# Minibinder design against a Flavobacterium TerB family protein

The target was a TerB family tellurite resistance protein from Flavobacterium, possibly a single domain of it.

Target sequence: MKYNFETLEEVLTAVMNSNFNRNFTSIIAMAYIFEEDDSILFNEENFKGLGFLFDFFNLEQFDLSDQEFKEIITNLLSLKGKINIVEIKKILYHKQLKLYEEKFNGNLISNETYKILLGKILE

Starting binder: MSLLERYQSIGETLIKEKGKSPLEALITLFKLYNKDKRAQELGLYVTKEEIDAVYEFLKRAYKAVKAAQ

All structures and binding outcomes described here were computed by a prediction model, not measured.

## The nonpolar faces of binder helices 2 and 3

The first mutant, Leu26Lys/Ile27Arg/Asn34Trp/Tyr62Leu, came out far behind the starting design in the prediction. Originally, binder Leu26 had touched target Met30, Ile27 had met target Asn23, Ser26 and Phe62, and Asn34 had rested against target Leu59. Binder Tyr62 had covered target Met30, Ala31 and Phe34. The mutant could not be placed reliably, perhaps because it brought charges to a largely nonpolar surface while removing a broad ring.

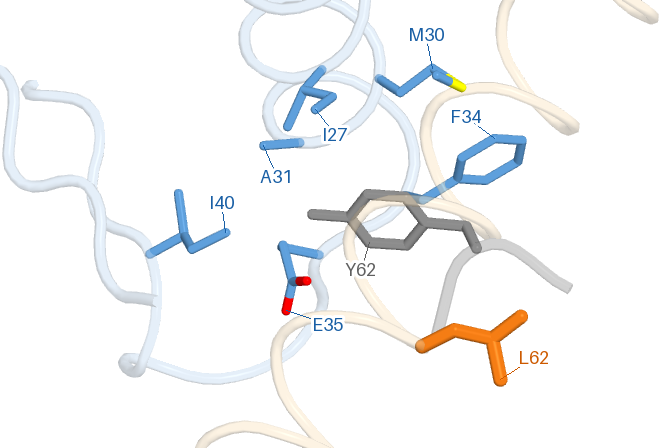
Tyr62Leu laid onto the earlier pose near target Met30, Ala31 and Phe34, with the old side chain gray, the new one orange and target residues blue. Only one of the repeated predictions is pictured each time, with dashes for its possible hydrogen bonds; the text counts only contacts that most of the models share.

Predicted binding was weaker for Leu23Met/Ile27Leu/Tyr62Asn/Lys66Leu, whose position on the target was uncertain. Binder Leu23 had leaned on target Ile27, and binder Lys66 had hydrogen-bonded to target Ser39. The helix 2 substitutions were conservative, but leucine cannot make that side-chain bond and asparagine offers little of tyrosine's surface, so helix 3 was the likelier source of trouble.

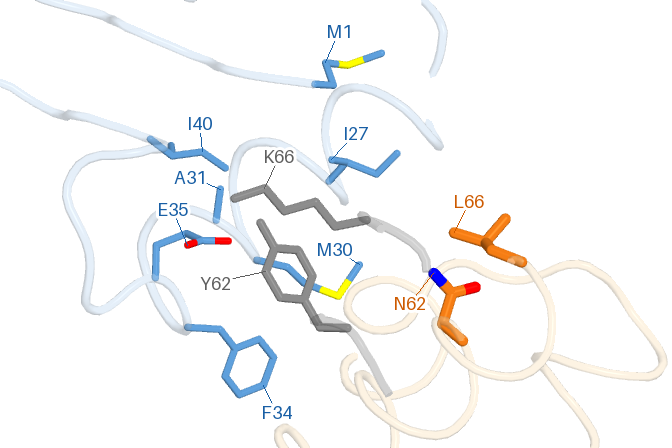
Tyr62Asn and Lys66Leu laid onto the earlier pose, with target residues including Met30, Ala31, Phe34 and Ile40.

Glu24Val/Leu26Val/Tyr55Arg/Tyr62Asn was predicted to be very damaging, and no dependable pose emerged. Binder Glu24 had made no lasting contact, whereas Tyr55 and Tyr62 had both lain against target Phe34. Replacing both rings with polar groups, while shortening binder Leu26, plausibly stripped the cover from that residue and target Met30.

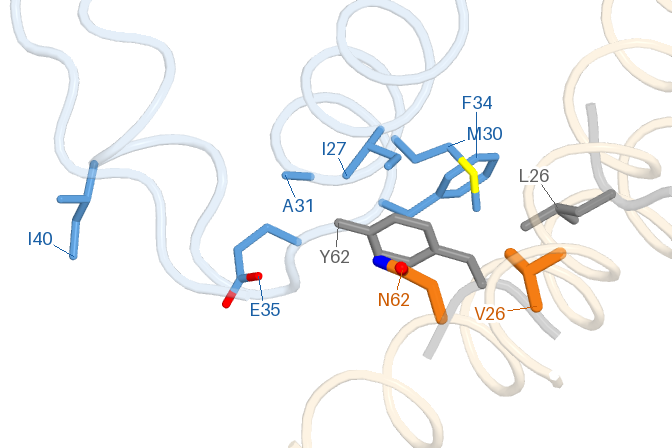
Tyr62Asn and Leu26Val with target Ile27, Met30, Ala31 and Phe34.

## Helix 2 and its neighbours around target Leu59 and Phe62

Lys31Arg came out ahead in the prediction. The binder's lysine had lain against target Phe62, and arginine kept that contact while adding a hydrogen bond to target Asn23. Its longer reach and additional hydrogen-bond donors probably suited a spot where an aromatic ring sits near polar groups. This mutant became the running best.

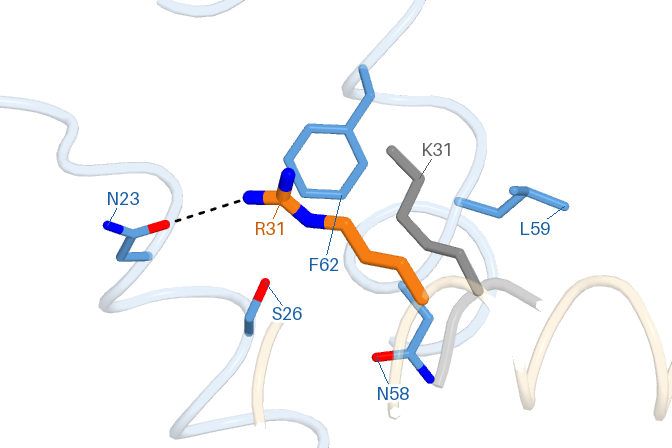
Lys31Arg with target Asn23, Ser26, Asn58, Leu59 and Phe62.

For Phe30Asn/Arg31Glu/Arg38Gln/Leu58Gln, predicted affinity was much lower than for the running best, and the pose was unresolved. Binder Phe30 had been in contact with target Met30, Ile33, Phe34 and Asn58, Arg38 had formed a salt bridge with target Glu60, and Leu58 had grazed target Phe34. Making the centre polar, reversing the charge at binder position 31 and neutralising Arg38 could each have hurt on this nonpolar patch with acidic edges.

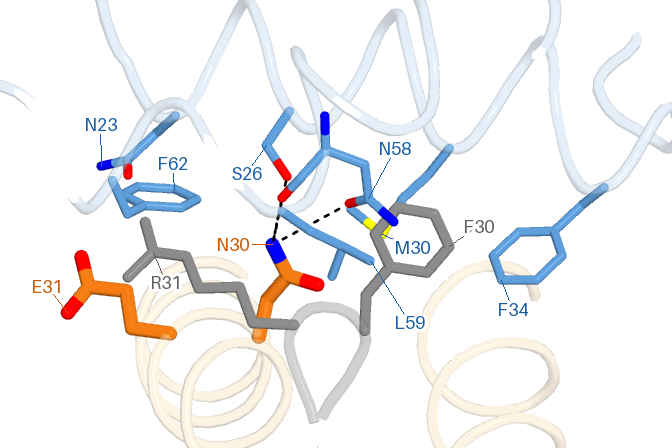
Phe30Asn and Arg31Glu with target residues including Asn23, Met30, Phe34 and Phe62.

Ile27Val/Asn34Leu/Leu58Tyr/Lys59Phe also fell far behind in the prediction, with no credible placement. In the running best, binder Ile27 touched target Asn23, Asn34 only brushed target Asn58, and Lys59 lay along target Phe34 while pairing with Glu36. Phenylalanine could not keep that salt bridge, and the new rings may have crowded target Phe34.

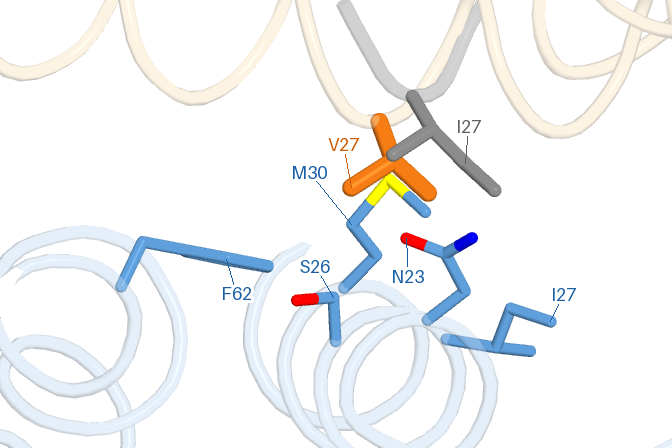
Ile27Val with target Asn23, Ser26, Ile27, Met30 and Phe62.

Asn34Thr was predicted to be tolerated, with essentially no change. The binder traded a glancing contact with target Asn58 for threonine resting against target Leu59. Threonine's methyl group suits a leucine neighbour, but the exchange brought no clear benefit, and the running best kept Asn34.

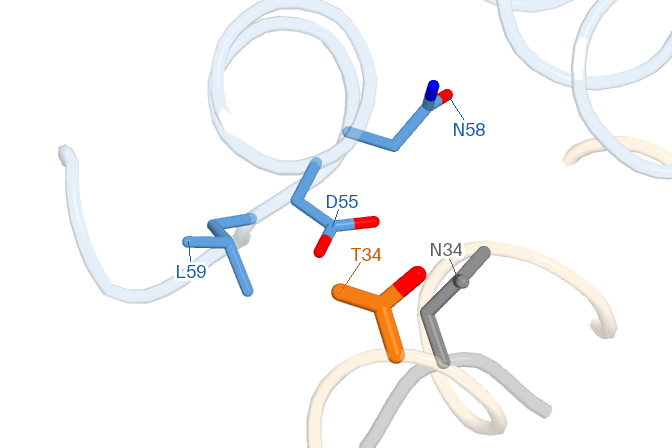
Asn34Thr with target Asp55, Asn58 and Leu59.

## The two helices between target Phe34 and Leu59

With Tyr55Ile, predicted binding was weaker. The binder's tyrosine had touched target Phe34 and hydrogen-bonded to the backbone of target Ile33, and isoleucine kept only the Phe34 contact. Elsewhere, binder Arg38 lost its salt bridge to target Glu60, and binder Tyr62 lost touch with target Ala31. A shorter, branched side chain may have supported the interface less well than a ring.

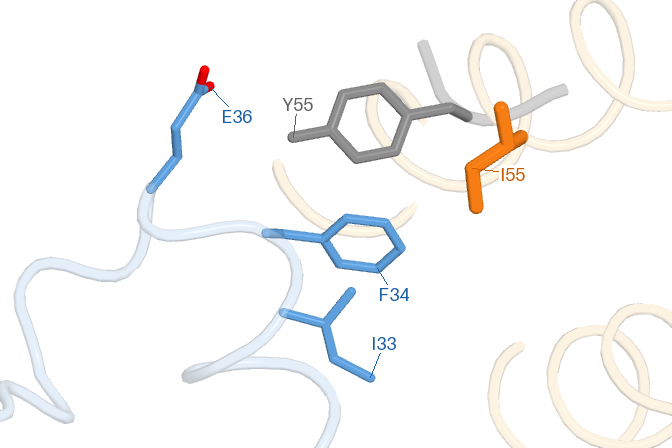
Tyr55Ile with target Ile33, Phe34 and Glu36.

The prediction put Leu26Ile/Phe30Met/Tyr55Phe/Tyr62Lys far behind and gave it no trustworthy pose. All of these binder positions had contacted target Met30 or Phe34. The first three substitutions preserved nonpolar character, whereas Tyr62Lys exchanged a flat ring for a flexible, charged chain. That made it the main suspect, although this mutant did not isolate it.

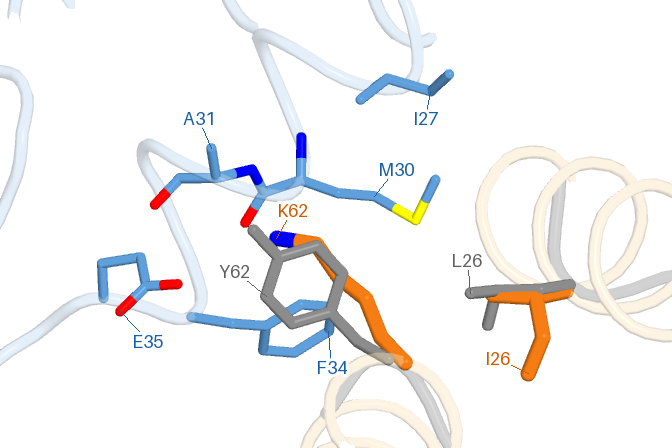
Tyr62Lys and Leu26Ile laid onto the earlier pose, with target Ile27, Met30, Ala31 and Phe34.

Arg38Ile left predicted affinity about where it was. The salt bridge to target Glu60 disappeared, but isoleucine settled against target Leu59, and binder Arg31 gained a contact with target Asn58. Nonpolar contact apparently compensated for the lost charge pair. The substitution was not carried forward.

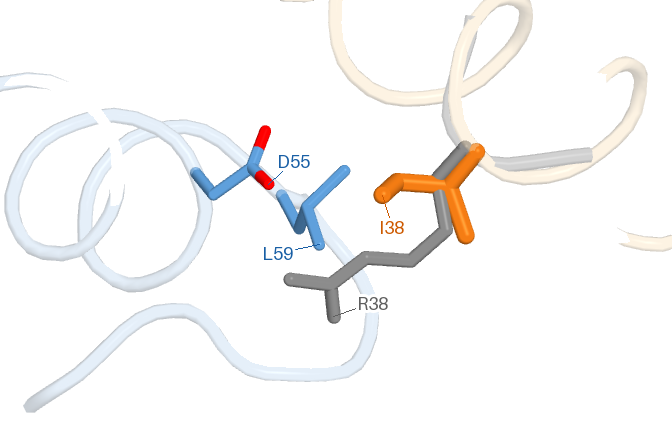
Arg38Ile with target Asp55 and Leu59, the old binder laid onto the new pose.

## Positions facing target Met30 and Phe34, and their surroundings

Tyr62Ile was predicted to be severely damaging. This substitution alone left the binder without a reliable pose. Isoleucine is hydrophobic, but it probably lacked the length and flat face with which tyrosine had spanned target Met30, Ala31 and Phe34. Losing that ring may therefore account for much of the harm in the earlier mutants that replaced it.

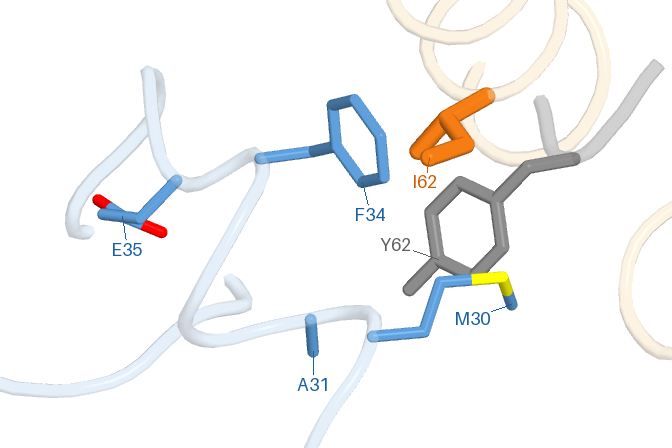
Tyr62Ile with target Met30, Ala31, Phe34 and Glu35.

Phe30Leu/Arg31Gln/Leu58Met/Tyr62Leu had much lower predicted affinity, and its placement was in doubt. It shrank both binder rings that had lain against target Met30, removed the arginine that had reached target Asn23 and Phe62, and altered a marginal contact with target Phe34. Leucine may have been as poor a stand-in for Tyr62 as isoleucine.

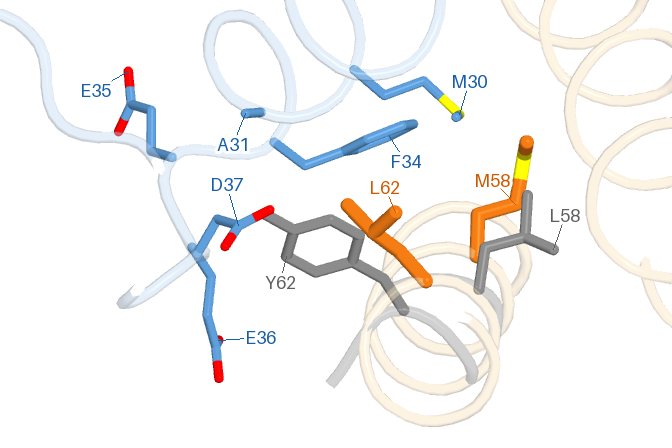
Tyr62Leu and Leu58Met with target residues including Met30, Ala31 and Phe34.

Predicted binding was far weaker for Leu23Lys/Ile27Arg/Arg31Gln/Tyr62Arg, which found no convincing pose. Positive charges replaced the binder side chains that had touched target Ile27, Asn23 and the patch around Ala31, while Arg31 became neutral. Although the target has nearby acidic residues, these new charges would probably have faced uncharged surface.

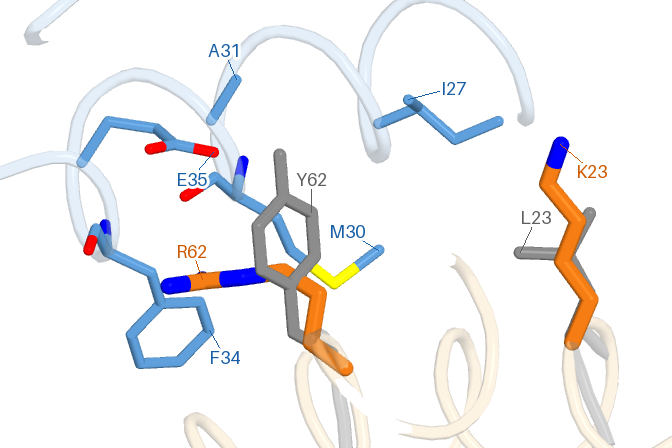
Tyr62Arg and Leu23Lys laid onto the earlier pose, with target Ile27, Met30, Ala31 and Phe34.

Ile27Thr/Arg31Thr/Asn34Asp/Arg38Ile came out well behind in the prediction and could not be positioned with any certainty, even with Tyr62 intact. Arg38Ile had been tolerated alone, which pointed to the other substitutions or their combination. The threonines may have been too short to maintain contact with target Asn23 and Phe62, and the binder's new aspartate may have been repelled by target Asp55.

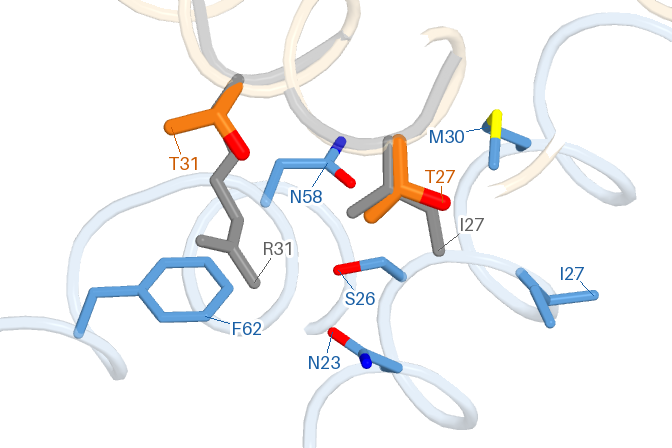
Ile27Thr and Arg31Thr laid onto the earlier pose, with target residues including Asn23, Ser26 and Phe62.

Phe30Leu by itself lowered predicted affinity. Leucine still met target Met30 but no longer reached Ile33, Phe34 or Asn58, suggesting that it was too short. Binder Leu23 moved from target Ile27 to Asn23, which binder Ile27 no longer touched. Binder Arg31 left target Phe62, gaining a hydrogen bond to the backbone of target Leu59 and a salt bridge with Asp63, but these did not make up the loss.

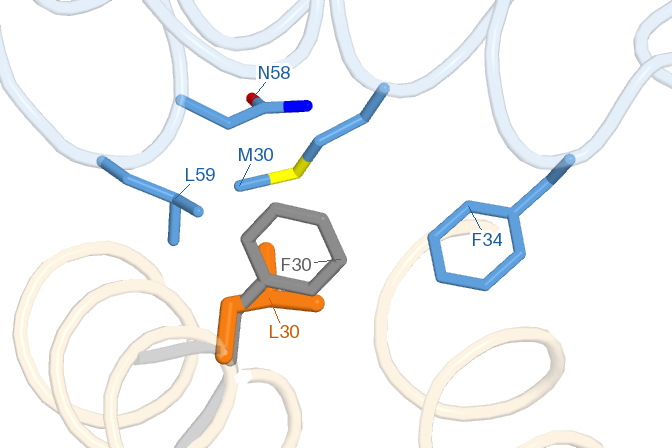
Phe30Leu with target Met30, Phe34, Asn58 and Leu59, the old binder laid onto the new pose.

Phe30Tyr/Tyr55Phe/Leu58Arg/Tyr62Lys was predicted to be highly damaging and yielded no settled pose. It added a hydroxyl at the binder's central position, removed the one bonded to target Ile33, and introduced charges at two positions that had touched target Phe34. The loss of Tyr62 could have been sufficient, so little could be concluded about the rest.

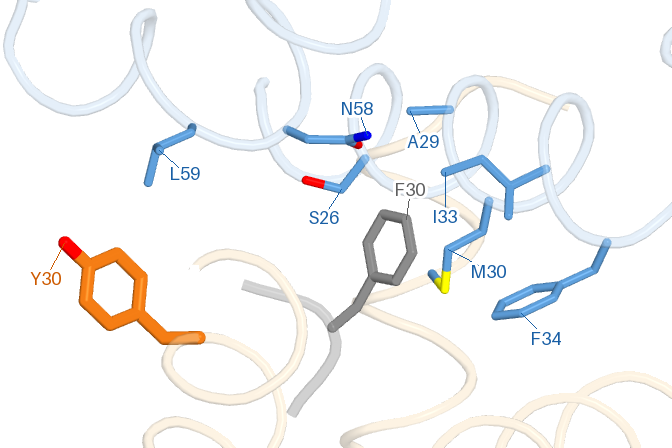
Phe30Tyr laid onto the earlier pose, with target residues including Met30, Ile33, Phe34 and Asn58.

## The central patch and its acidic edges

Phe30Met/Asn34Thr/Tyr55Phe/Lys63Arg came out far ahead in the prediction and became the running best. Binder Met30 gave up target Ile33 but retained target Met30, Phe34 and Asn58, perhaps because its long, flexible chain reached where leucine had not. Binder Thr34 met target Asp55 and Leu59. Binder Phe55 stayed against target Phe34 without the backbone hydrogen bond, suggesting that the ring mattered more than the hydroxyl.

Binder Lys63 had made no consistent contact, but Arg63 lay against target Glu36 and formed a salt bridge with it. Binder Arg31 also paired with target Asp63. No single substitution could be credited: Asn34Thr had been neutral alone, and Phe30Met and Tyr55Phe had both appeared in a mutant that fell behind while lacking Tyr62.

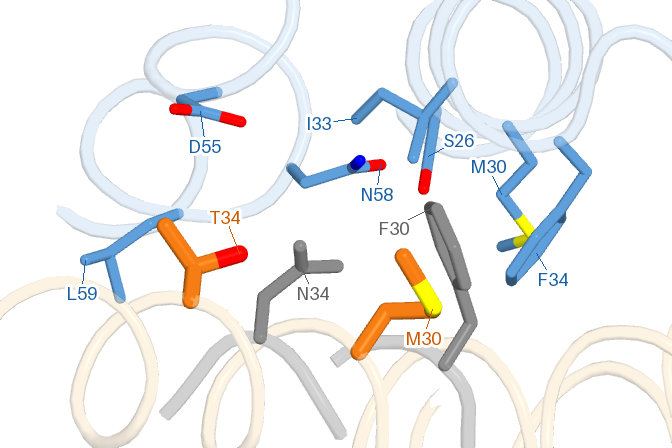
Phe30Met and Asn34Thr with target residues including Met30, Phe34, Asp55, Asn58 and Leu59.

Lys35Ala made predicted binding much weaker than in the new running best. The binder's lysine had rested against target Leu59, which alanine scarcely reached, and the pose shifted. Binder Tyr62 and Lys66 picked up target Glu35, but binder Ile27 lost target Phe62, binder Met30 lost target Asn58, and Arg31 lost its salt bridge to target Asp63. The lysine's hydrocarbon stem may have braced this side of the interface.

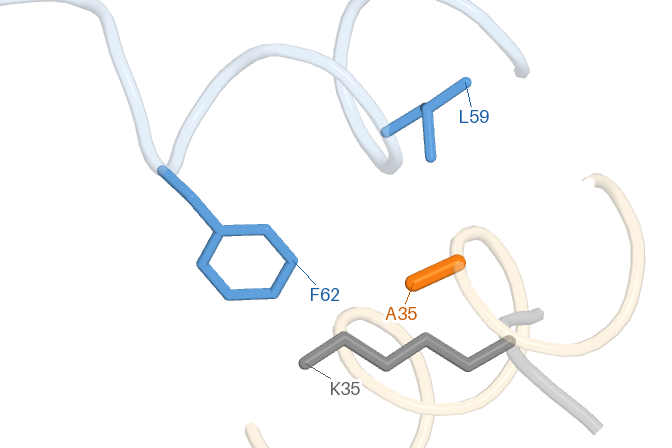
Lys35Ala with target Leu59 and Phe62.

Ser9Glu/Lys18Glu/Met30Phe/Arg63Lys finished far behind in the prediction. Binder positions 9 and 18, on helix 1, had no persistent target contact before or after. Binder Phe30 added target Ala29 and Ile33 to methionine's contacts, and binder Phe55 also reached Ile33. However, binder Lys63 lost target Glu36 and only skimmed Phe34, the salt bridges from binder Arg31 and Arg38 vanished, and binder Ile27 left target Phe62. Extra central contact evidently did not offset these losses, and the added negative charge may also have been unfavourable near an acidic surface.

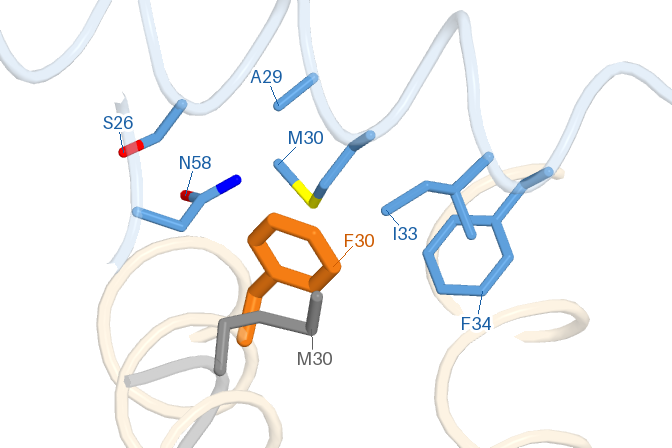
Met30Phe with target Ser26, Ala29, Met30, Ile33, Phe34 and Asn58.

## What the predictions favor at this interface

The best design overall carried Phe30Met/Lys31Arg/Asn34Thr/Tyr55Phe/Lys63Arg. Its predicted binding was far stronger than that of the start, and its interface was modelled with confidence.

Final binder: MSLLERYQSIGETLIKEKGKSPLEALITLMRLYTKDKRAQELGLYVTKEEIDAVFEFLKRAYRAVKAAQ

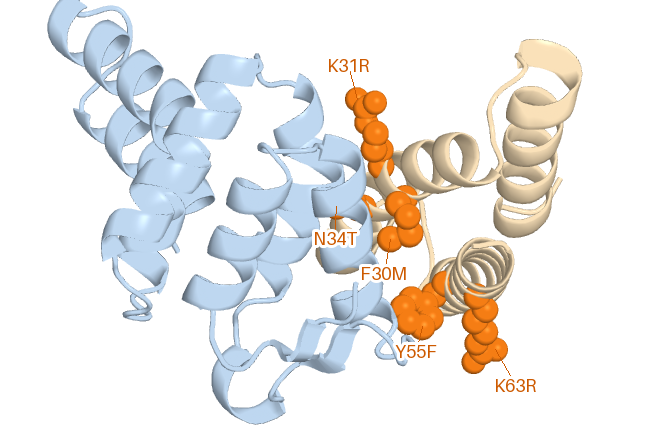
The whole final complex, with the target pale blue, the binder pale orange and side chains that differ from the start as orange spheres.

The predictions favored broad nonpolar cover over target Met30, Ala31 and Phe34. Binder Tyr62 was the clearest requirement: every mutant replacing it lost a reliable pose, and in the final design it also hydrogen-bonded to target Asp37. Binder position 55 did best with an aromatic ring, and position 30 with a long nonpolar side chain, methionine in the best combination. Binder Leu23, Leu26, Ile27 and Leu58 completed this surface, though none was tested alone.

Around target Leu59 and Phe62, the predictions favored arginine at binder position 31 and a long side chain such as lysine at 35. Position 34 accepted asparagine or threonine, and 38 accepted arginine or isoleucine. At the edges of the final design, binder Arg31, Arg38, Arg63 and Lys66 paired with target Asp63, Glu60, Glu36 and Asp37, respectively.

The substitutions to avoid, by these predictions, were those that replaced Tyr62 or shortened binder positions 30, 35 or 55 to small aliphatic residues. Less certainly, since they came only in combinations, charges on the central nonpolar face and added acidic residues were also disfavored.